Researcher: The target is a ubiquitin-like domain-containing protein from Blepharisma stoltei: MASVCFIFPNSSQKLEAEISGELTIRSVKQDLLSKRWPQDQISREKVDSLRFFCMGKELQDDQKLRDYSLPDTNVPIPIHVHIIKTSITRPESHGDGKWCCSCQMF

The starting nanobody, numbered sequentially along its chain, is: QVQLQESGGGLVQAGGSLRLSCAASAAGLRVEYMGWYRQAPGKERAAAAAAWSDGTTHAADSVKGRFTISRDNAKNTVYLQMNSLKPEDTAVYYCAADVYDGGYNFYWGQGTQVTVSS

Here is the predicted structure of the unmutated complex.
């Protein structure tokens, strides 16, 4: 297990977490978005992707956390989270059609 | 380019104390994290303590209650007060800093030797 601290842009709060070193960076990003996303950030549905920066390097999605030789657990290492936002443009008003911007049609 | 300057290492008897200092030449830059790592002979480098810009600190379980990290944000300087030293604390101690200087750069010091005799 690696002890990490996620640092978010425009937030005064850090997020401490214990992450398995066997997880891929892609899996860590997915877990952050689905289970740990801070409420003071933009809505997770507006997030297109995340970039992680740790110890001067961008962490690559297909690599494992342990591939970066992170120190032992219980002293967190900073991971900077860079958020890439989606751009969703969809007409809200349609004369006869009804659906929302963020919903799927049946 | 940021440089880290450690000082305060040396030889001390078991039960003694040392205070390490590390200054980062990072004036005008945001330093989110400063920490101390140590590497004993034949072992991997391991984190001993960390101090964050918001005042939060952490210490490894092996040194809790004996080592205290503190930080002067105005001077970009971190201190490690080491009390009740044991022979197993013998290591090279490295300072580390996470500095935002237009990118996300992480820097290491050259290390300072701490030797605790029994």
């Amino acid at each position: 297990m690696a002890s990490v601290c996620f640092i978010f842009p425009n937030s005064s709060q850090k997020l401490e977490a214990e992450i398995s070193g066997e997880l891929t960076i892609r899996s860590v990003k997915q877990d952050l978005l689905s289970k740990r996303w801070p409420q003071d950030q933009i809505s997770r549905e507006k997030v297109d992707s995340l970039r992680f920066f740790c110890m001067g390097k961008e962490l690559q999605d297909d690599q494992k956390l342990r591939d970066y030789s992170l120190p032992d657990t219980n002293v967190p290492i900073p991971i900077h989270v860079h958020i890439i936002k989606t751009s969703i443009t969809r007409p809200e008003s349609h004369g006869d059609g009804k659906w929302c911007c963020s919903c799927q049609m049946f | 380019q940021v440089q880290l300057q450690e000082s305060g290492g040396g030889l001390v008897q078991a039960g003694g104390s040392l205070r390490l200092s590390c200054a980062a030449s990072a004036a005008g830059l945001r330093v989110e994290y400063m920490g101390w790592y140590r590497q004993a002979p034949g072992k991997e480098r391991a984190a001993a303590a960390a101090a964050w810009s918001d005042g939060t600190t952490h210490a490894a379980d092996s040194v809790k209650g004996r080592f205290t990290i503190s930080r002067d944000n105005a001077k970009n300087t971190v201190y490690l007060q080491m009390n009740s030293l044991k022979p197993e604390d013998t290591a090279v101690y490295y300072c580390a800093a996470d500095v935002y200087d237009g990118g996300y750069n992480f820097y290491w010091g050259q290390g300072t030797q701490v030797t605790v005799s029994s």

Modeller: All the structures and outcomes here are computational predictions of the binding interface, not measurements.

Researcher: The first round pairs W to Y at position 52 with D to A at position 98. Is that a predicted gain, loss or neutral for binding?

Modeller: A loss. Originally, binder W52 in CDR2 lies against target C5, I7, K14, P76 and P78, while binder D98 in CDR3 touches target P78 and hydrogen-bonds to H80. The variant has no reliable placement, and neither replacement can be blamed alone.

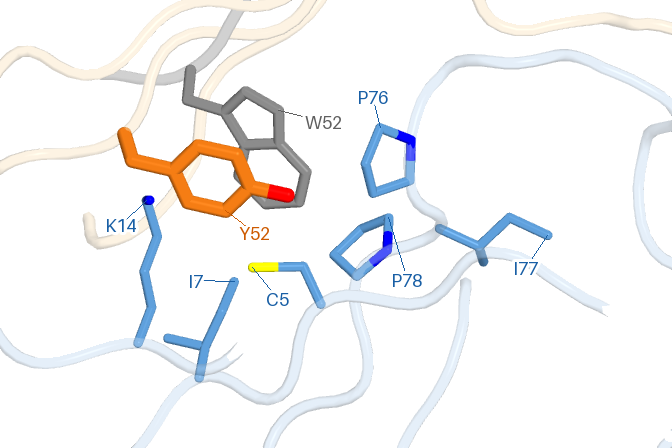
W to Y at position 52, old side chain gray and new orange, with target C5, I7, K14, P76 and P78 in blue. The close-ups each come from a single predicted structure, whose polar contacts are dashed; only those that persist from model to model count as bonds in the text.

Researcher: Would F to D at position 106 be a step backward?

Modeller: Yes, predicted binding worsens sharply. This CDR3 phenylalanine rests on target M55, and with aspartate no convincing complex emerges. A short, charged group probably suits that greasy methionine poorly.

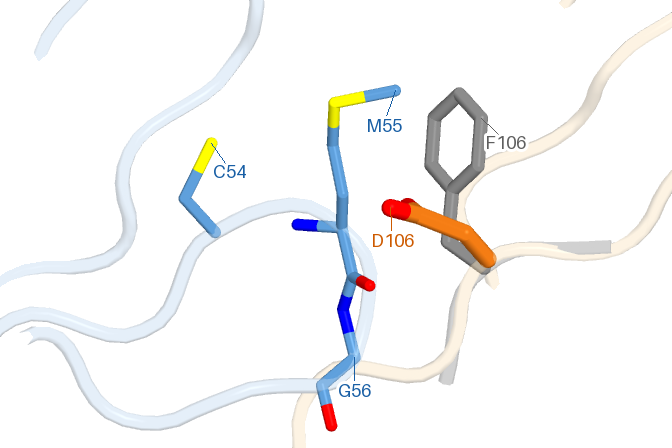
F to D at position 106, overlaid on the earlier pose, near target M55.

Researcher: Does F to L at position 106 compromise predicted binding?

Modeller: Yes, it does, though less than aspartate. Leucine is hydrophobic, yet the binder's placement is again uncertain, suggesting that target M55 needs a broader partner.

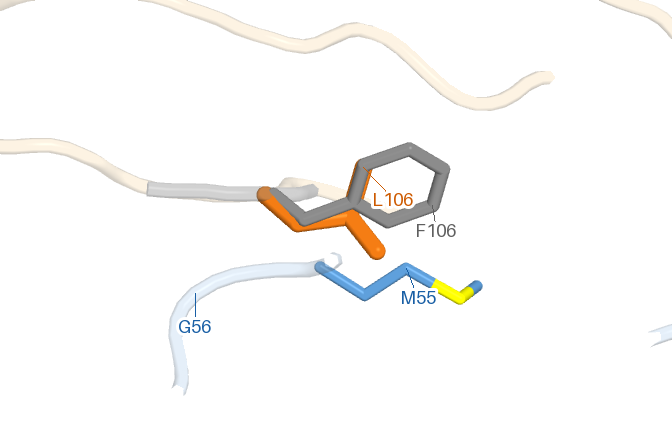
F to L at position 106, overlaid on the earlier pose, near target M55 and G56.

Researcher: Would Y to F at position 33 make predicted binding worse or better?

Modeller: Neither, so tyrosine stays. Both rings reach from CDR1 to target P78, so the hydroxyl seems dispensable. Binder Y37 loses its contact with target P71 at no evident cost.

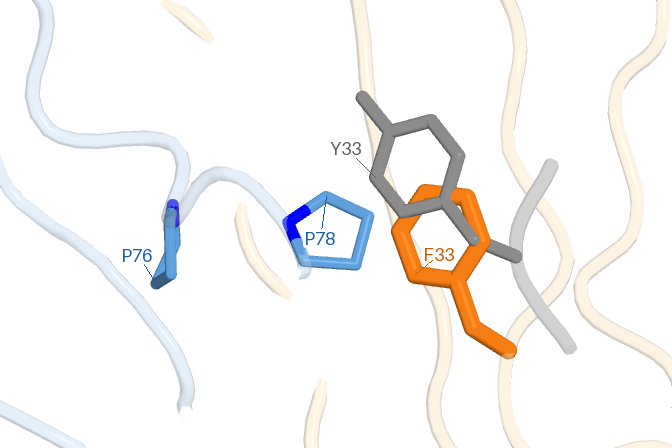
Y to F at position 33, with target P76 and P78.

Researcher: With A to S at position 59, is the variant expected to bind less well?

Modeller: No, just as well, and alanine stays. Either small CDR2 residue only grazes target N74 and V75.

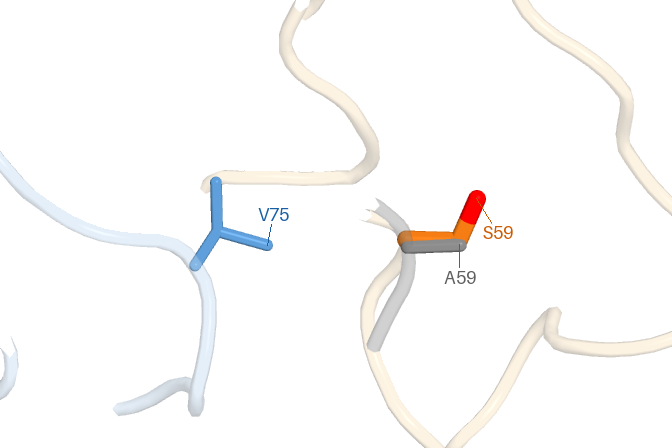
A to S at position 59, beside target V75.

Researcher: Is H to N at position 58 a predicted gain, loss or neutral?

Modeller: Neutral, so histidine remains. Asparagine keeps this CDR2 position against target P76 but drops the hydrogen bond to target E16, which therefore looks inessential.

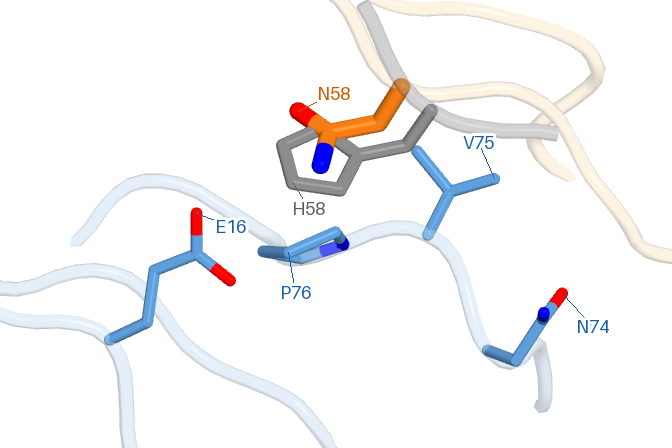
H to N at position 58, with target E16 and P76.

Researcher: Would W to F at position 52 be a step backward?

Modeller: No, a predicted step forward, and it becomes the working design. The smaller ring keeps target C5, I7 and K14 while giving up P76 and P78. It may fit more comfortably, though the contacts alone don't explain the gain.

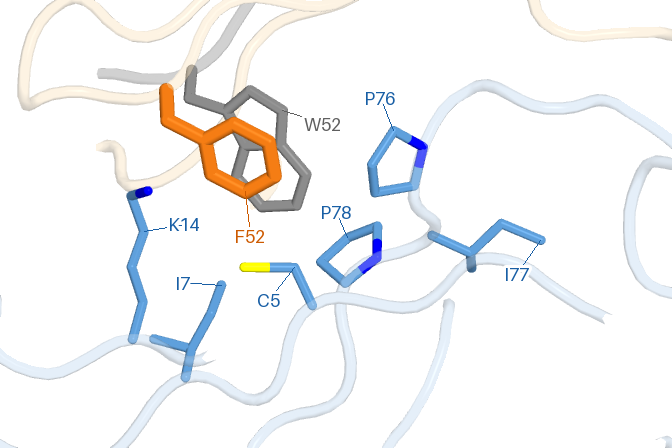
W to F at position 52, among target C5, I7, K14, P76 and P78.

Researcher: Does H to V at position 58 compromise binding relative to the working design?

Modeller: Yes, severely, in the prediction. Histidine meets target E16 and P76, whereas valine leaves no dependable arrangement. Since asparagine manages without the hydrogen bond, valine's branching next to the backbone may be the trouble.

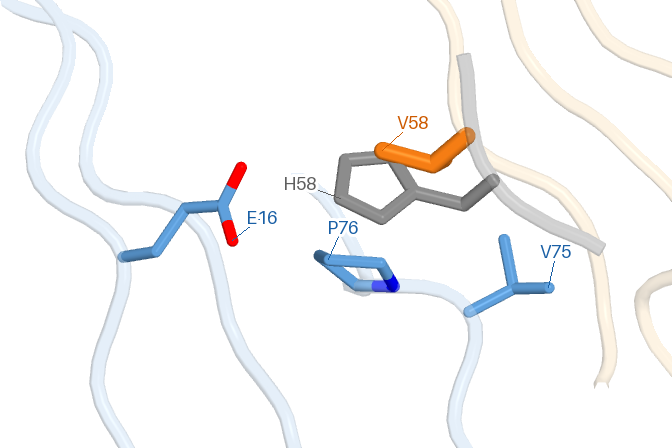
H to V at position 58, with target E16, V75 and P76.

Researcher: Would F to L at position 52 make predicted binding worse or better?

Modeller: Worse. Leucine retains target K14 but loses C5 and I7. New contacts from binder Y33, Y37 and F106 don't compensate, suggesting that this patch prefers a flat ring.

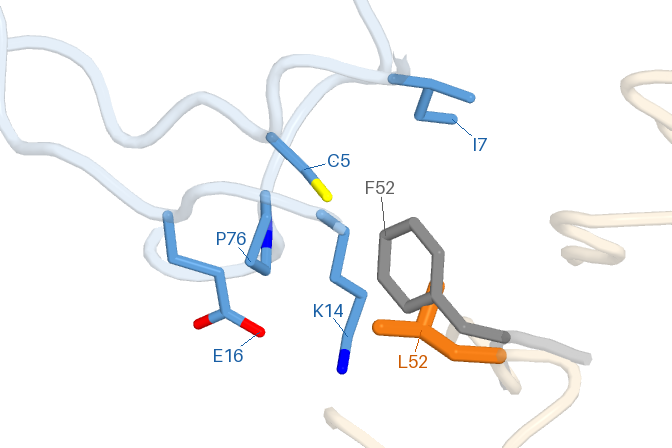
F to L at position 52, with target C5, I7 and K14.

Researcher: With Y to Q at position 100, is binding expected to weaken?

Modeller: No, it holds level. This CDR3 tyrosine has no consistent partner, and glutamine reaches target H80 without apparent benefit. Tyrosine stays.

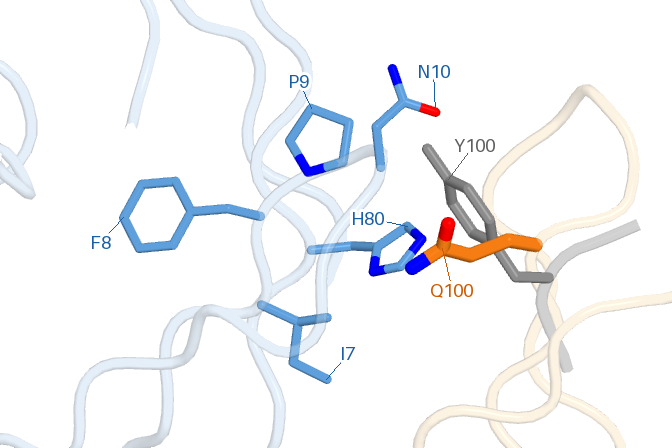
Y to Q at position 100, near target I7 and H80.

Researcher: How would you label V to I at position 31: gain, loss or neutral?

Modeller: Neutral for predicted binding, so valine stays. Neither side chain engages the target steadily from this CDR1 position.

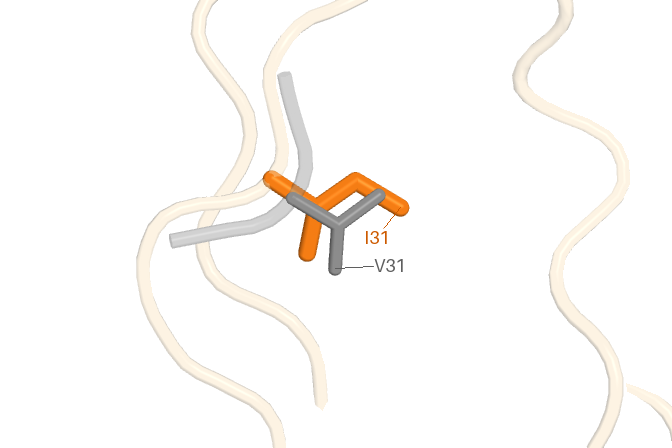
V to I at position 31, with no target residue close enough to draw.

Researcher: Would F to W at position 106 set the binder back?

Modeller: No, predicted binding improves, and the replacement is carried forward. Tryptophan keeps target M55 and also reaches P78. Given the aspartate and leucine rounds, a broad aromatic surface seems to suit this nonpolar patch.

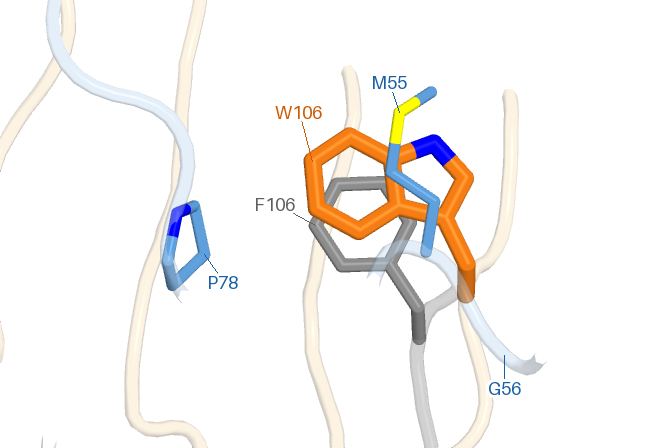
F to W at position 106, with target M55 and P78.

Researcher: Does D to N at position 98 compromise predicted binding?

Modeller: Yes, greatly. Aspartate touches and hydrogen-bonds to target H80, while the asparagine variant cannot be placed reliably. Their shapes are similar, so the negative charge, or having two accepting oxygens, probably matters.

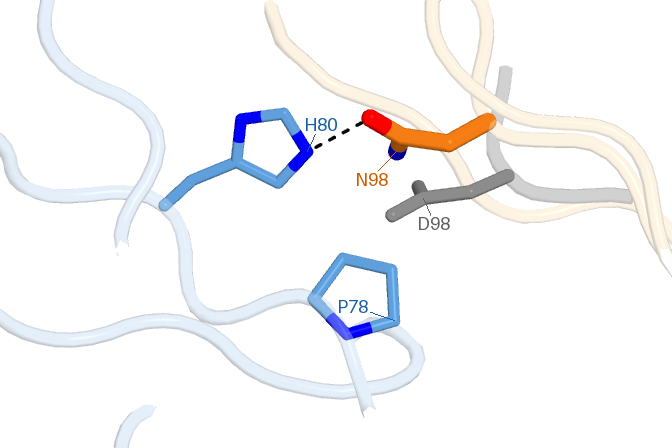
D to N at position 98, with target P78 and H80.

Researcher: Would A to Y at position 50 make predicted binding worse or better?

Modeller: Much worse. This CDR2 alanine just brushes target V75, and tyrosine yields no trustworthy complex. There is probably too little room for a ring.

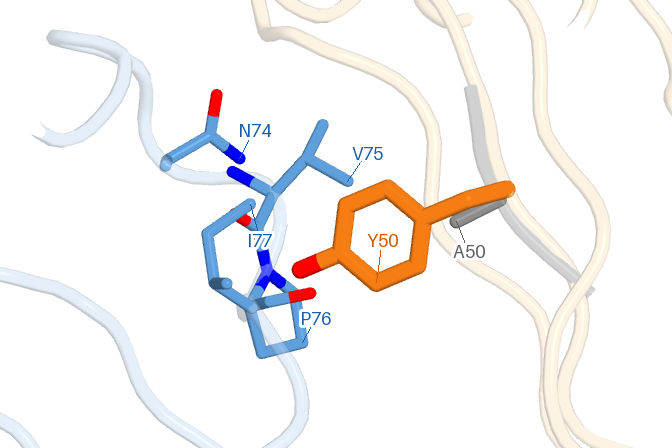
A to Y at position 50, overlaid on the earlier pose, near target V75 and P76.

Researcher: With F to Y at position 52, is the variant expected to bind less well?

Modeller: No, just as well, so phenylalanine stays. Tyrosine keeps target C5, I7 and K14, adds P78 and hydrogen-bonds to the P76 backbone. Elsewhere, binder A47 gains a backbone hydrogen bond to target T73, and binder A59 loses one to target N74. This tolerance points toward position 98 as the first round's problem, although the surrounding design differs.

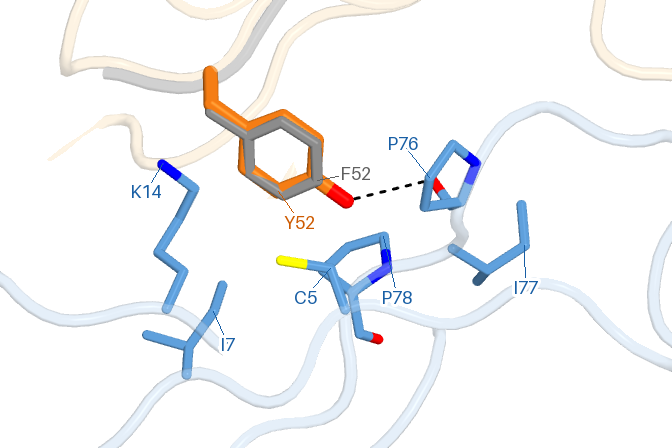
F to Y at position 52, among target C5, I7, K14, P76 and P78.

Researcher: Take E to I at position 32 with H to F at position 58. Predicted gain, loss or neutral?

Modeller: Neutral, and neither is kept. In CDR1, isoleucine retains glutamate's contact with target H80 but loses I7. Phenylalanine lies against target E16 and P76 without histidine's hydrogen bond. The two effects could be small or could cancel.

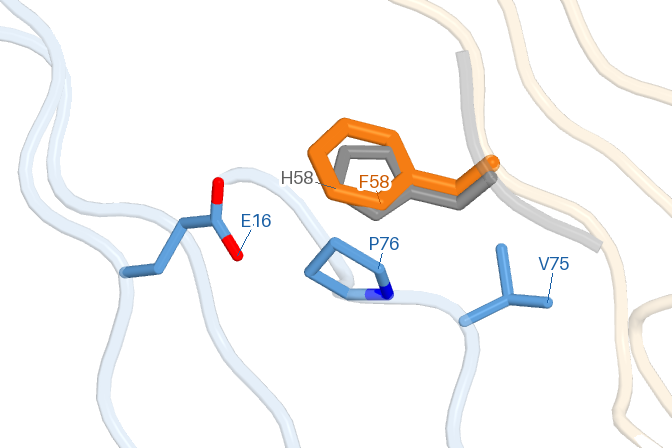
H to F at position 58, with target E16, V75 and P76.

Researcher: Would Y to R at position 33 with A to H at position 59 be a step backward?

Modeller: Yes, predicted binding worsens greatly. Beforehand, binder Y33 covers target P78, and the backbone of binder A59 hydrogen-bonds to target N74. Afterward, the placement is uncertain. Charge beside the proline or bulk at 59 could be responsible, but this round cannot separate them.

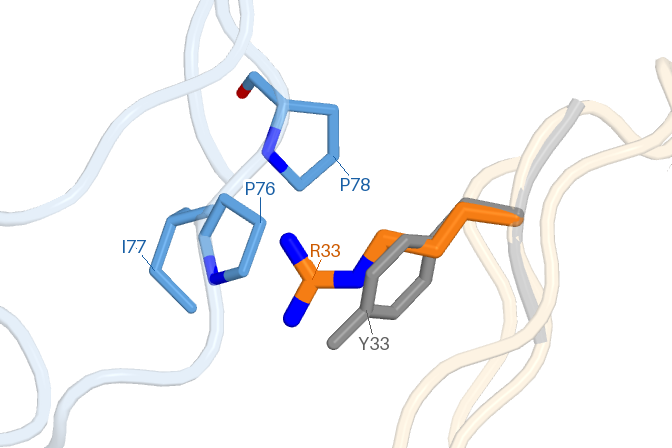
Y to R at position 33, overlaid on the earlier pose, near target P76 and P78.

Researcher: Does R to V at position 30 with Y to W at position 104 compromise binding?

Modeller: No, it's a predicted improvement, and both are kept. Position 30 in CDR1 has no lasting target contact either way. In CDR3, tryptophan leans on target H80 as tyrosine does and adds a hydrogen bond to it. That is a plausible explanation, but neither replacement is tested alone.

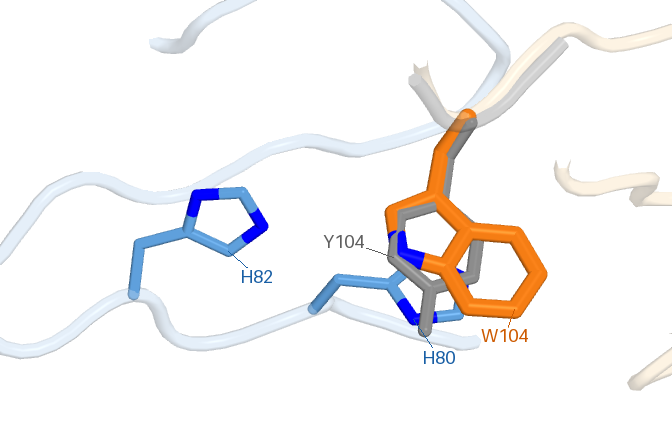
Y to W at position 104, with target H80 and H82.

Researcher: Which design comes out best overall?

Modeller: This working design, with V30, F52, W104 and W106. It is predicted to bind far better than the start, with a confidently modelled interface: QVQLQESGGGLVQAGGSLRLSCAASAAGLVVEYMGWYRQAPGKERAAAAAAFSDGTTHAADSVKGRFTISRDNAKNTVYLQMNSLKPEDTAVYYCAADVYDGGWNWYWGQGTQVTVSS

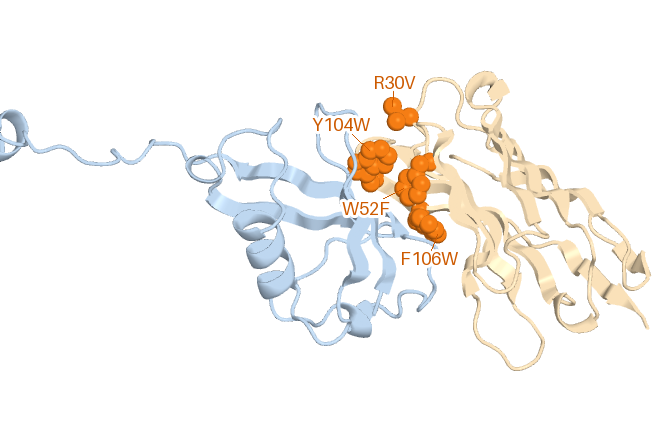
The whole final complex, target pale blue and binder pale orange, with side chains that differ from the start as orange spheres.

Researcher: What does this target want from a binder?

Modeller: The predictions favor aromatic rings on its nonpolar patches: phenylalanine or tyrosine at binder position 52 against target C5, I7 and K14, either ring at 33 against target P78, and tryptophan at 106 across target M55 and P78. At target H80 they favor binder D98, joined by W104, whose benefit is seen only alongside V30.

The best design also keeps a salt bridge from binder D54 and a hydrogen bond from binder T56 to target K14, though neither position is varied. Binder position 58 accepts histidine, asparagine or, in a paired replacement, phenylalanine.

In the binder, the predictions argue against leucine at 52 or 106, aspartate at 106, valine at 58, a bulky ring at 50, arginine at 33 combined with histidine at 59, and giving up the carboxylate at 98.